Mutating a minibinder against a Solobacterium tetraphosphatase

The target is bis(5'-nucleosyl)-tetraphosphatase [asymmetrical] from Solobacterium.

Target sequence: MKKEKSCGAIVYRKQEGVIQFLLIHQALGHWTFPKGHVEDGETEQQTAYREIIEETGVEVSFEDGFRVVNTYSPKEDTLKDVIFFLAQPIGGHEEPQPSEVSDVRWLTCVEAHAIITYPSDRALLKKAIDHIRLRGDWKEY

Starting binder sequence: EEEEEYYDEEEAYEEAQQSPYTQIMSMIIIAILRILEEIMVIAEKNGDYELYEELFKILEKLFDIYDAQQEAPYPEQ

Predicted complex (target, then binder):
Amino acid sequence: MKKEKSCGAIVYRKQEGVIQFLLIHQALGHWTFPKGHVEDGETEQQTAYREIIEETGVEVSFEDGFRVVNTYSPKEDTLKDVIFFLAQPIGGHEEPQPSEVSDVRWLTCVEAHAIITYPSDRALLKKAIDHIRLRGDWKEY
Amino acid sequence: EEEEEYYDEEEAYEEAQQSPYTQIMSMIIIAILRILEEIMVIAEKNGDYELYEELFKILEKLFDIYDAQQEAPYPEQ
Repeated sequence: MKKEKSCGAIVYRKQEGVIQFLLIHQALGHWTFPKGHVEDGETEQQTAYREIIEETGVEVSFEDGFRVVNTYSPKEDTLKDVIFFLAQPIGGHEEPQPSEVSDVRWLTCVEAHAIITYPSDRALLKKAIDHIRLRGDWKEY
Repeated sequence: EEEEEYYDEEEAYEEAQQSPYTQIMSMIIIAILRILEEIMVIAEKNGDYELYEELFKILEKLFDIYDAQQEAPYPEQ
């Protein structure tokens, strides 16, 4: 049995009083959070940081206390874990990775919920929203 | 050998085959959610945080209804 591991993050910001989430449109036609495969010697957050900047151009800072694993089987003999952290932008500028990403957008929670392709990613968004609200980050206090 | 996300293909086929009823209901629910989001912005700007919180509870329930519509796919083949 093959095991694969990817890491990414739900990246959010507050813009003009509204919380927005960073989503990518992959070349294959679906909207999802940025993520990618772990490379040799990387920690999970190092992978997520690298993949987010590669796919979106955005530099991020990770928050403590949020780590969600989605596990699925992409092939009959393969099990894949995708680890998601929660992060906020600290730099960079939105630039889609030309060969793999066709669009990068900041979307409100309603827009993100409507556009996300997969139920597991919609469930992940709900978990992120709950976490942000419980920590008080949803409002400016 | 290239790895492909398993649920990408499955989700794409299901979305392409949603019934007209589900499509219409989804559009209506999203329209309601957009209006609710605008009302929440107004409540926040006016410092009415109790109203904001109640509206957010309604928004969460509407997300659940929306998700339930997506999880009952139109049967094909």

Every structure and binding effect described here is predicted by computation rather than measured.

How does E1W/F56E change the affinity of the starting binder, the initial baseline?

Prediction: Affinity holds steady. Binder position 1 has no lasting target contact with either side chain. In helix 3, the binder's Phe56 rests against target Ile129 and Arg133. Glu56 loses Ile129 but forms a salt bridge to Arg133, while the pose shifts and binder Glu53 loses its own bridge to that arginine. These exchanges may cancel out. The baseline stays.

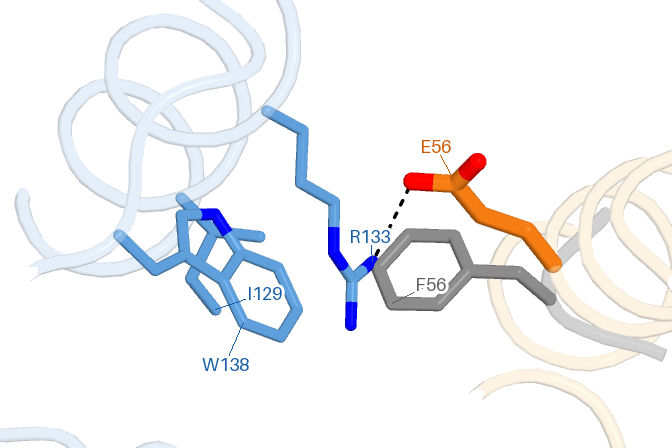
F56E beside target Ile129, Arg133 and Trp138, with the old side chain gray, the new one orange and target residues blue. Throughout, dashed lines are the polar contacts of just the one model drawn; only those that persist from model to model count as bonds in the text.

Does E37M/F63N make the binder–target association less stable?

Prediction: Yes, much less stable. In the baseline, binder Glu37 in helix 2 hydrogen-bonds to target Thr108 and touches Val110, while binder Phe63 covers target Cys109, Val110 and His113. The variant cannot be placed reliably on the target and is dropped. Losing the hydrogen bond, the nonpolar cover or both could be responsible.

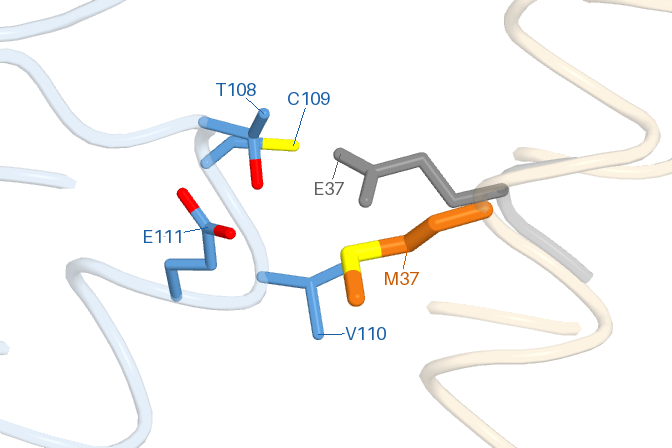
E37M overlaid on the earlier pose, near target Thr108, Cys109, Val110 and Glu111.

Does the E2D/Y7Q variant weaken or strengthen the association?

Prediction: It strengthens it. Neither of these helix 1 positions previously held a steady contact. Now the pose shifts, binder Gln7 meets target Leu28, and binder Asp2 sits near target Glu39, Glu51 and Glu54. Those like charges should repel, so the benefit may come from Gln7 or the new placement, though neither mutation is tested alone. This variant becomes the baseline.

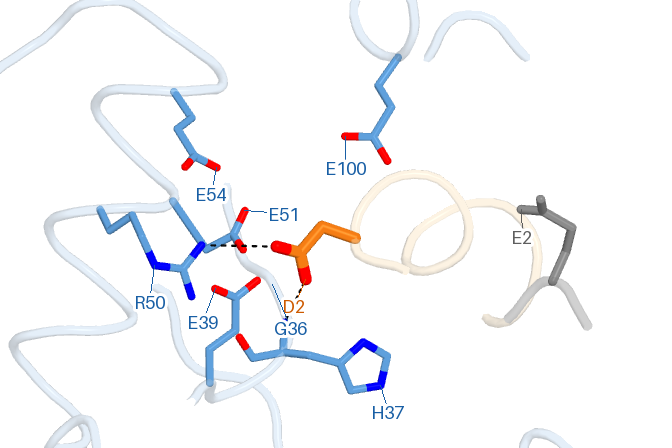
E2D near target Glu39, Glu51 and Glu54, with the old binder overlaid on the new pose.

Should A12W/D67A go into the affinity-maturation round?

Prediction: No; it seems to undermine binding severely. Binder Ala12 lies against target Tyr72, and binder Asp67 hydrogen-bonds to target His113 while pairing with Arg122 and Lys126. The variant has no dependable binding pose. Alanine cannot reproduce those polar interactions, and tryptophan may be too bulky beside Tyr72, so either mutation could do the damage.

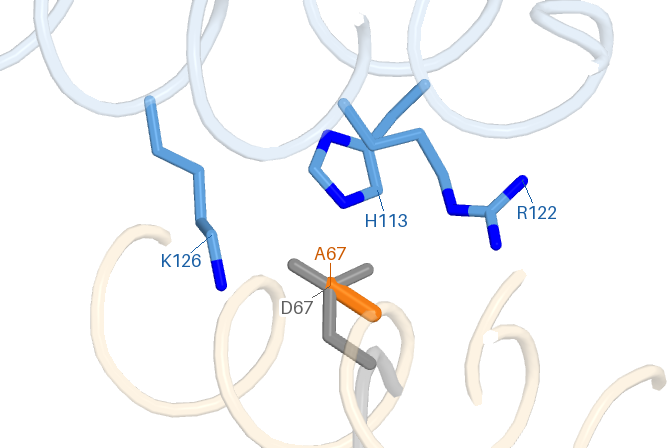
D67A overlaid on the earlier pose, with target His113, Arg122 and Lys126.

Does E3R/F63L weaken binding?

Prediction: No, binding looks unaffected. Binder residue 3 hydrogen-bonds to target Glu100 through its backbone, and the bond survives the charge reversal. Of binder Phe63's contacts with target Cys109, Val110, His113 and Ile129, Leu63 keeps only His113. However, binder Leu59 now reaches Cys109, suggesting that neighbors can compensate for a smaller nonpolar side chain. The baseline is unchanged.

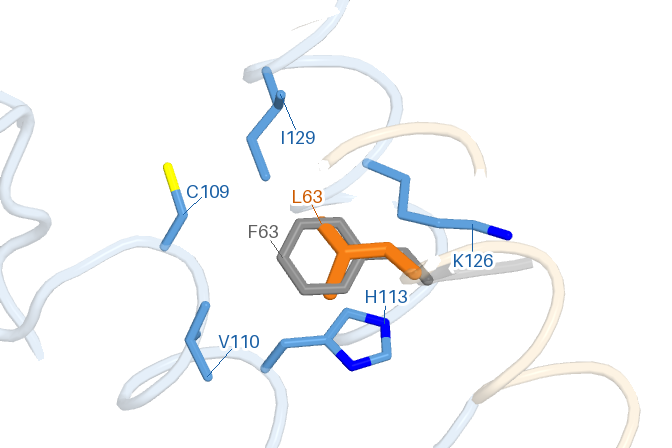
F63L among target Cys109, Val110, His113, Lys126 and Ile129.

What change in affinity results from Y6G/Y52A?

Prediction: Affinity stays about level. Binder Tyr6 nestles among target Ile24, Gln26, Thr32, Lys35 and Glu55, hydrogen-bonding to Glu55 and the Lys35 backbone; glycine keeps none of this. Binder Tyr52 leans on target Trp138, whereas Ala52 only grazes Arg133. The shifted pose adds contacts, including a salt bridge from binder Arg34 to target Glu111, which may offset the losses. Neither mutation is kept.

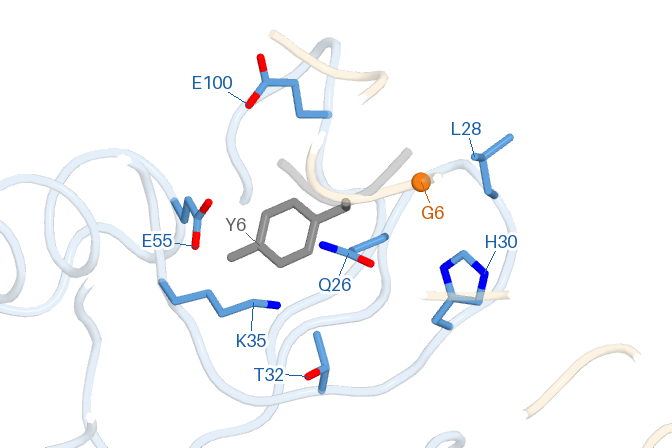
Y6G with target Gln26, Thr32, Lys35 and Glu55.

Is the association less stable with E5K/Q7R?

Prediction: Yes, it becomes less stable. Binder Glu5 hydrogen-bonds to target Ser6, touches Lys35 and Gly36, and forms a salt bridge with Lys80. Lys5 loses all of these, plausibly repelled by the target lysines. As the pose shifts, binder Arg7 trades target Leu28 for Tyr72, Tyr118, a hydrogen bond to Ser120 and a salt bridge to Asp121, apparently without making up the difference. The baseline stands.

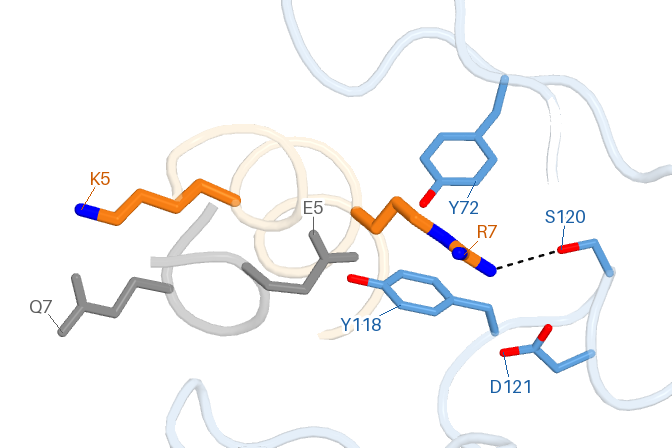
Q7R and E5K with target Tyr72, Tyr118, Ser120 and Asp121, the old binder overlaid on the new pose.

Does E37R/F56R strengthen or weaken the binder's hold on the target?

Prediction: It weakens it greatly. Binder Glu37 had hydrogen-bonded to target Thr108 and the Val110 backbone, and binder Phe56 had lain against target Ile129, Arg133 and Trp138. No reliable pose emerges for the variant, which is discarded. Arginine cannot accept hydrogen bonds as glutamate does, and at position 56 it may repel Arg133, but the two effects cannot be separated.

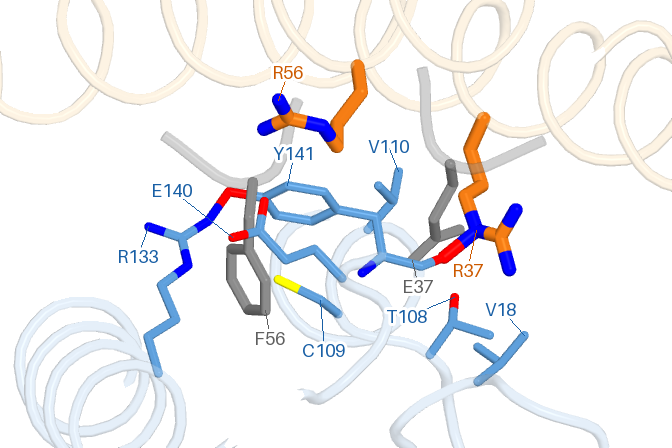
E37R and F56R with target Thr108, Cys109, Val110 and Arg133.

Does E5D/D8E belong in the affinity-maturation round?

Prediction: No; it appears to impair binding. Binder Asp5 keeps the salt bridge to target Lys80 but loses Ser6, Lys35 and Gly36 and sits near the acidic Glu55. Binder Asp8 had touched target Pro74 near target Glu4, while Glu8 makes no steady contact. Reach may matter as well as charge at position 5, although D8E could share the blame.

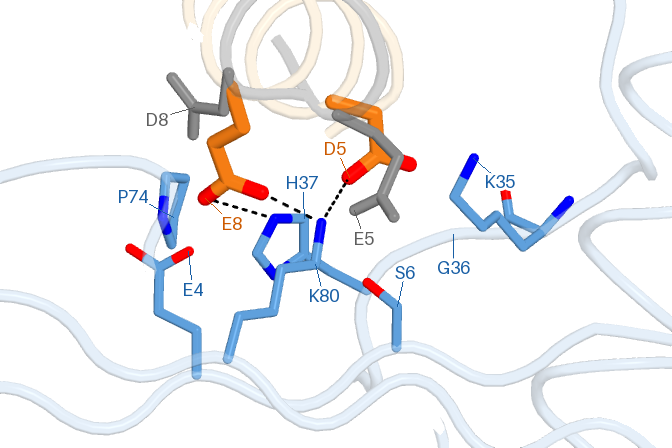
E5D and D8E with target Ser6, Lys35, Pro74 and Lys80.

Does D2G/Q7V weaken binding?

Prediction: Yes, it does. Binder Gly2 removes a charge from beside target Glu39, Glu51 and Glu54, binder Val7 loses the contact with target Leu28, and the pose shifts. Glycine and valine both favor helices less than the residues they replace, so a looser helix 1 and the lost contact may outweigh any relief from repulsion. The baseline is retained.

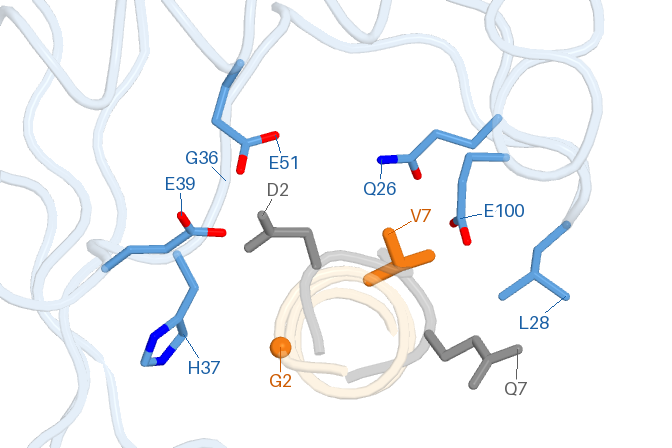
D2G and Q7V with target Leu28, Glu39 and Glu51.

What happens to affinity with E9L?

Prediction: Affinity falls. Binder Glu9 forms a salt bridge with target Lys35 and lies against Tyr118, close to Asp121. Leu9 only brushes Tyr118, and the pose shifts. A purely nonpolar side chain seems poorly suited to these charged surroundings, and Glu9 stays.

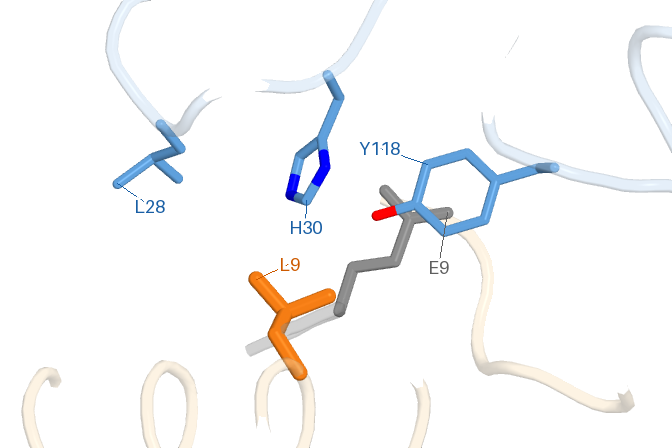
E9L with target Leu28, His30 and Tyr118, the old binder overlaid on the new pose.

Does F56W destabilize the association?

Prediction: No, the association becomes more stable. Binder Trp56 keeps phenylalanine's contacts with target Ile129, Arg133 and Trp138 and extends to Cys109. The larger ring probably fills this mostly nonpolar patch more completely. As the only mutation, F56W earns the credit, and it joins the baseline.

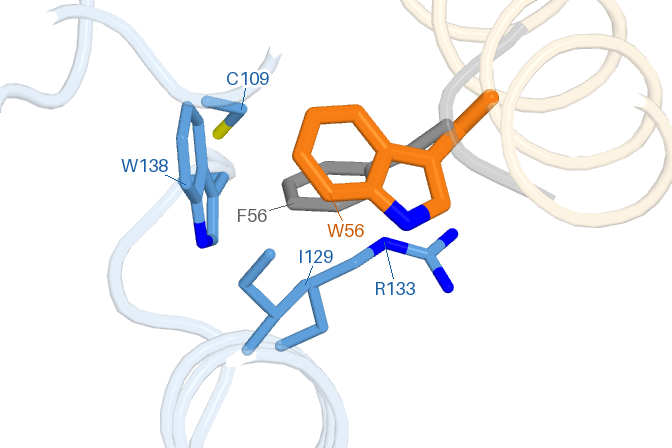
F56W among target Cys109, Ile129, Arg133 and Trp138.

Does the E44L/E60M variant weaken or strengthen the association?

Prediction: It strengthens it. Binder residue 44 exchanges a salt bridge to target Lys14 for contact with Trp138. Binder Glu60 had paired with target Arg133 but also sat near the acidic Asp130; Met60 instead lies along Lys126 and Ile129. Burying nonpolar surface may be worth more here than the salt bridges, though each mutation's share is unknown. Both enter the baseline.

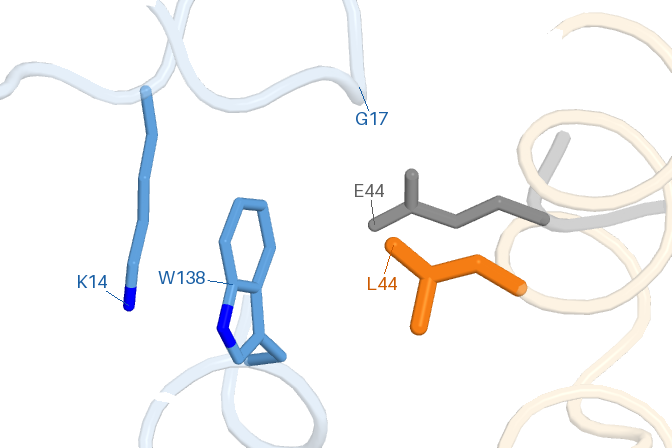
E44L with target Lys14, Gly17 and Trp138.

Should E9H/Y49D be taken into affinity maturation?

Prediction: Optional; binding seems unaffected. Binder His9 loses the salt bridge to target Lys35, and binder Asp49 only skims target Lys139, where Tyr49 had rested. The bridge thus looks dispensable, and its loss alone probably does not explain E9L. The baseline continues without these mutations.

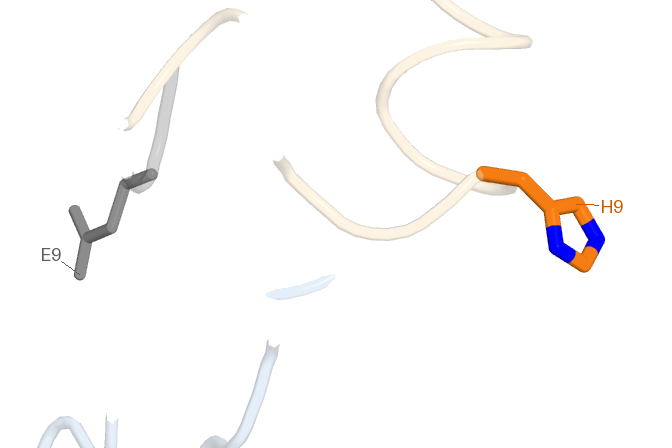
E9H with the old binder overlaid on the new pose and no target residue near enough to draw.

Is binding weaker with E5Q/D64P?

Prediction: Yes, far weaker. Binder residue 5 leaves its site around target Ser6, His37 and Lys80 for Tyr72, and binder Pro64 loses aspartate's salt bridge to target Lys126. Proline also lacks the backbone NH that a helix needs, so distortion of helix 3 may add to the lost charge pairs. The variant is set aside.

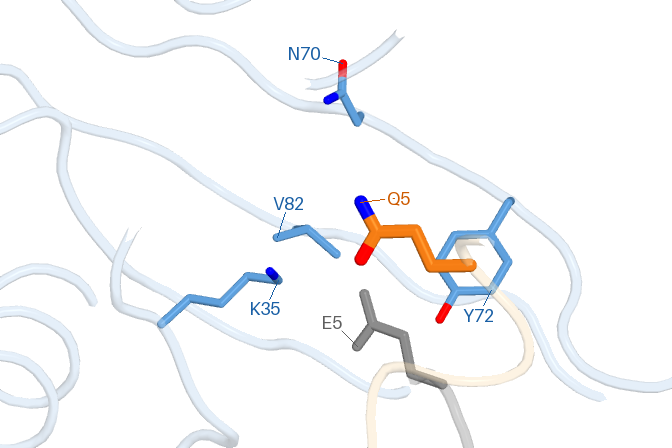
E5Q with target Lys35, Asn70, Tyr72 and Val82, the old binder overlaid on the new pose.

How does affinity respond to Y49W/L59N?

Prediction: Affinity drops. Binder Trp49 touches target Lys139 as tyrosine did. Binder Asn59 loses leucine's light contact with target Val110, while binder Met60 and Phe63 lose target Ile129 and Lys126, respectively. A polar residue unsettling this nonpolar face is a plausible cause, though Y49W cannot be excluded. The baseline remains.

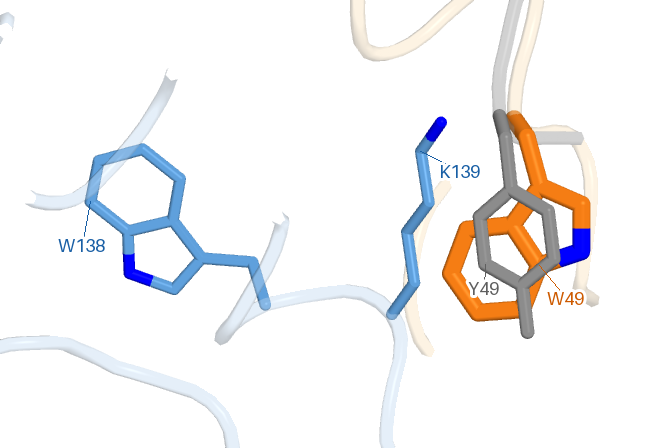
Y49W beside target Trp138 and Lys139.

Does E4S/L59M make the complex less stable?

Prediction: No, it becomes more stable. Binder Ser4 makes no steady contact but removes a negative charge from beside the target's own Glu4. Binder Met59 settles against target Cys109 and Val110, where leucine only grazed Val110, although binder Trp56 gives up Cys109. Reduced repulsion, better packing or both may account for the gain. The pair is carried forward.

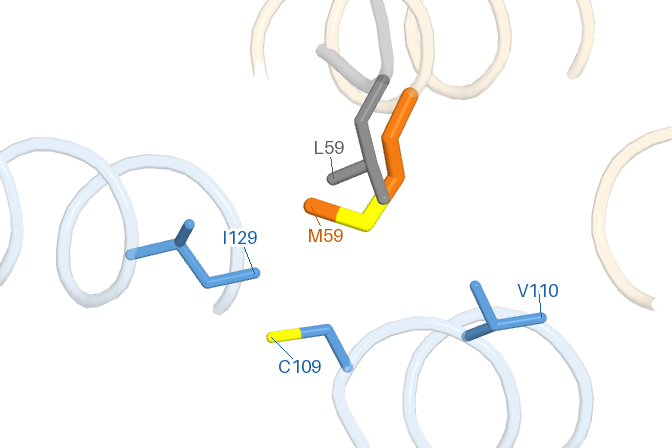
L59M with target Cys109, Val110 and Ile129.

Does E11D/K45R weaken or strengthen the association?

Prediction: It does neither. Binder position 11 has no steady target contact before or after. Binder Arg45 gains a salt bridge to target Glu16 that lysine did not make, but this may barely repay the cost of drawing both charges away from water. The baseline is kept.

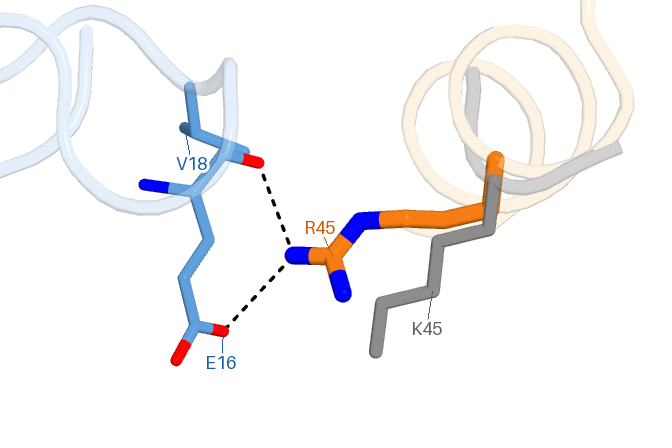
K45R beside target Glu16 and Val18.

The best design overall carries E2D/E4S/Y7Q/E44L/F56W/L59M/E60M. It has a confidently modelled interface and is predicted to bind far better than the starting binder.

Final binder sequence: EDESEYQDEEEAYEEAQQSPYTQIMSMIIIAILRILEEIMVIALKNGDYELYEELWKIMMKLFDIYDAQQEAPYPEQ

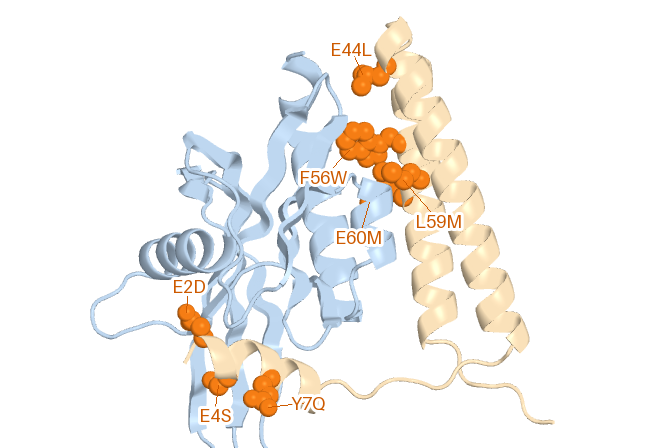
The whole final complex, with the target pale blue, the binder pale orange and side chains that differ from the start as orange spheres.

The predictions favor a broad nonpolar face on binder helix 3: Trp56 against target Ile19, Ile129 and Arg133, Met59 against Cys109 and Val110, Met60 against Lys126 and Ile129, and Phe63 against Cys109, Val110 and His113. Leucine appears tolerable at position 63, and only Trp56 has its benefit shown in isolation. Around this face, the favored designs keep acidic side chains with specific partners: binder Glu37 with target Thr108, binder Asp64 with target Lys126, and binder Asp67 with target His113, Arg122 and Lys126. Every variant replacing one of these does much worse, though always with a second mutation present.

On binder helix 1, the predictions favor Glu5, whose length and charge appear to suit target Ser6, His37 and Lys80, along with Gln7 beside target Leu28, a polar residue at position 9 and possibly an uncharged one at position 4. Apart from E9L, this evidence also comes from paired mutations. Extensive contact need not make a residue essential, as binder Tyr6 shows, and an extra salt bridge need not help. The predictions caution against proline within helix 3, asparagine at binder position 59 or 63, arginine at 37 or 56, lysine at 5, leucine at 9 and tryptophan at 12.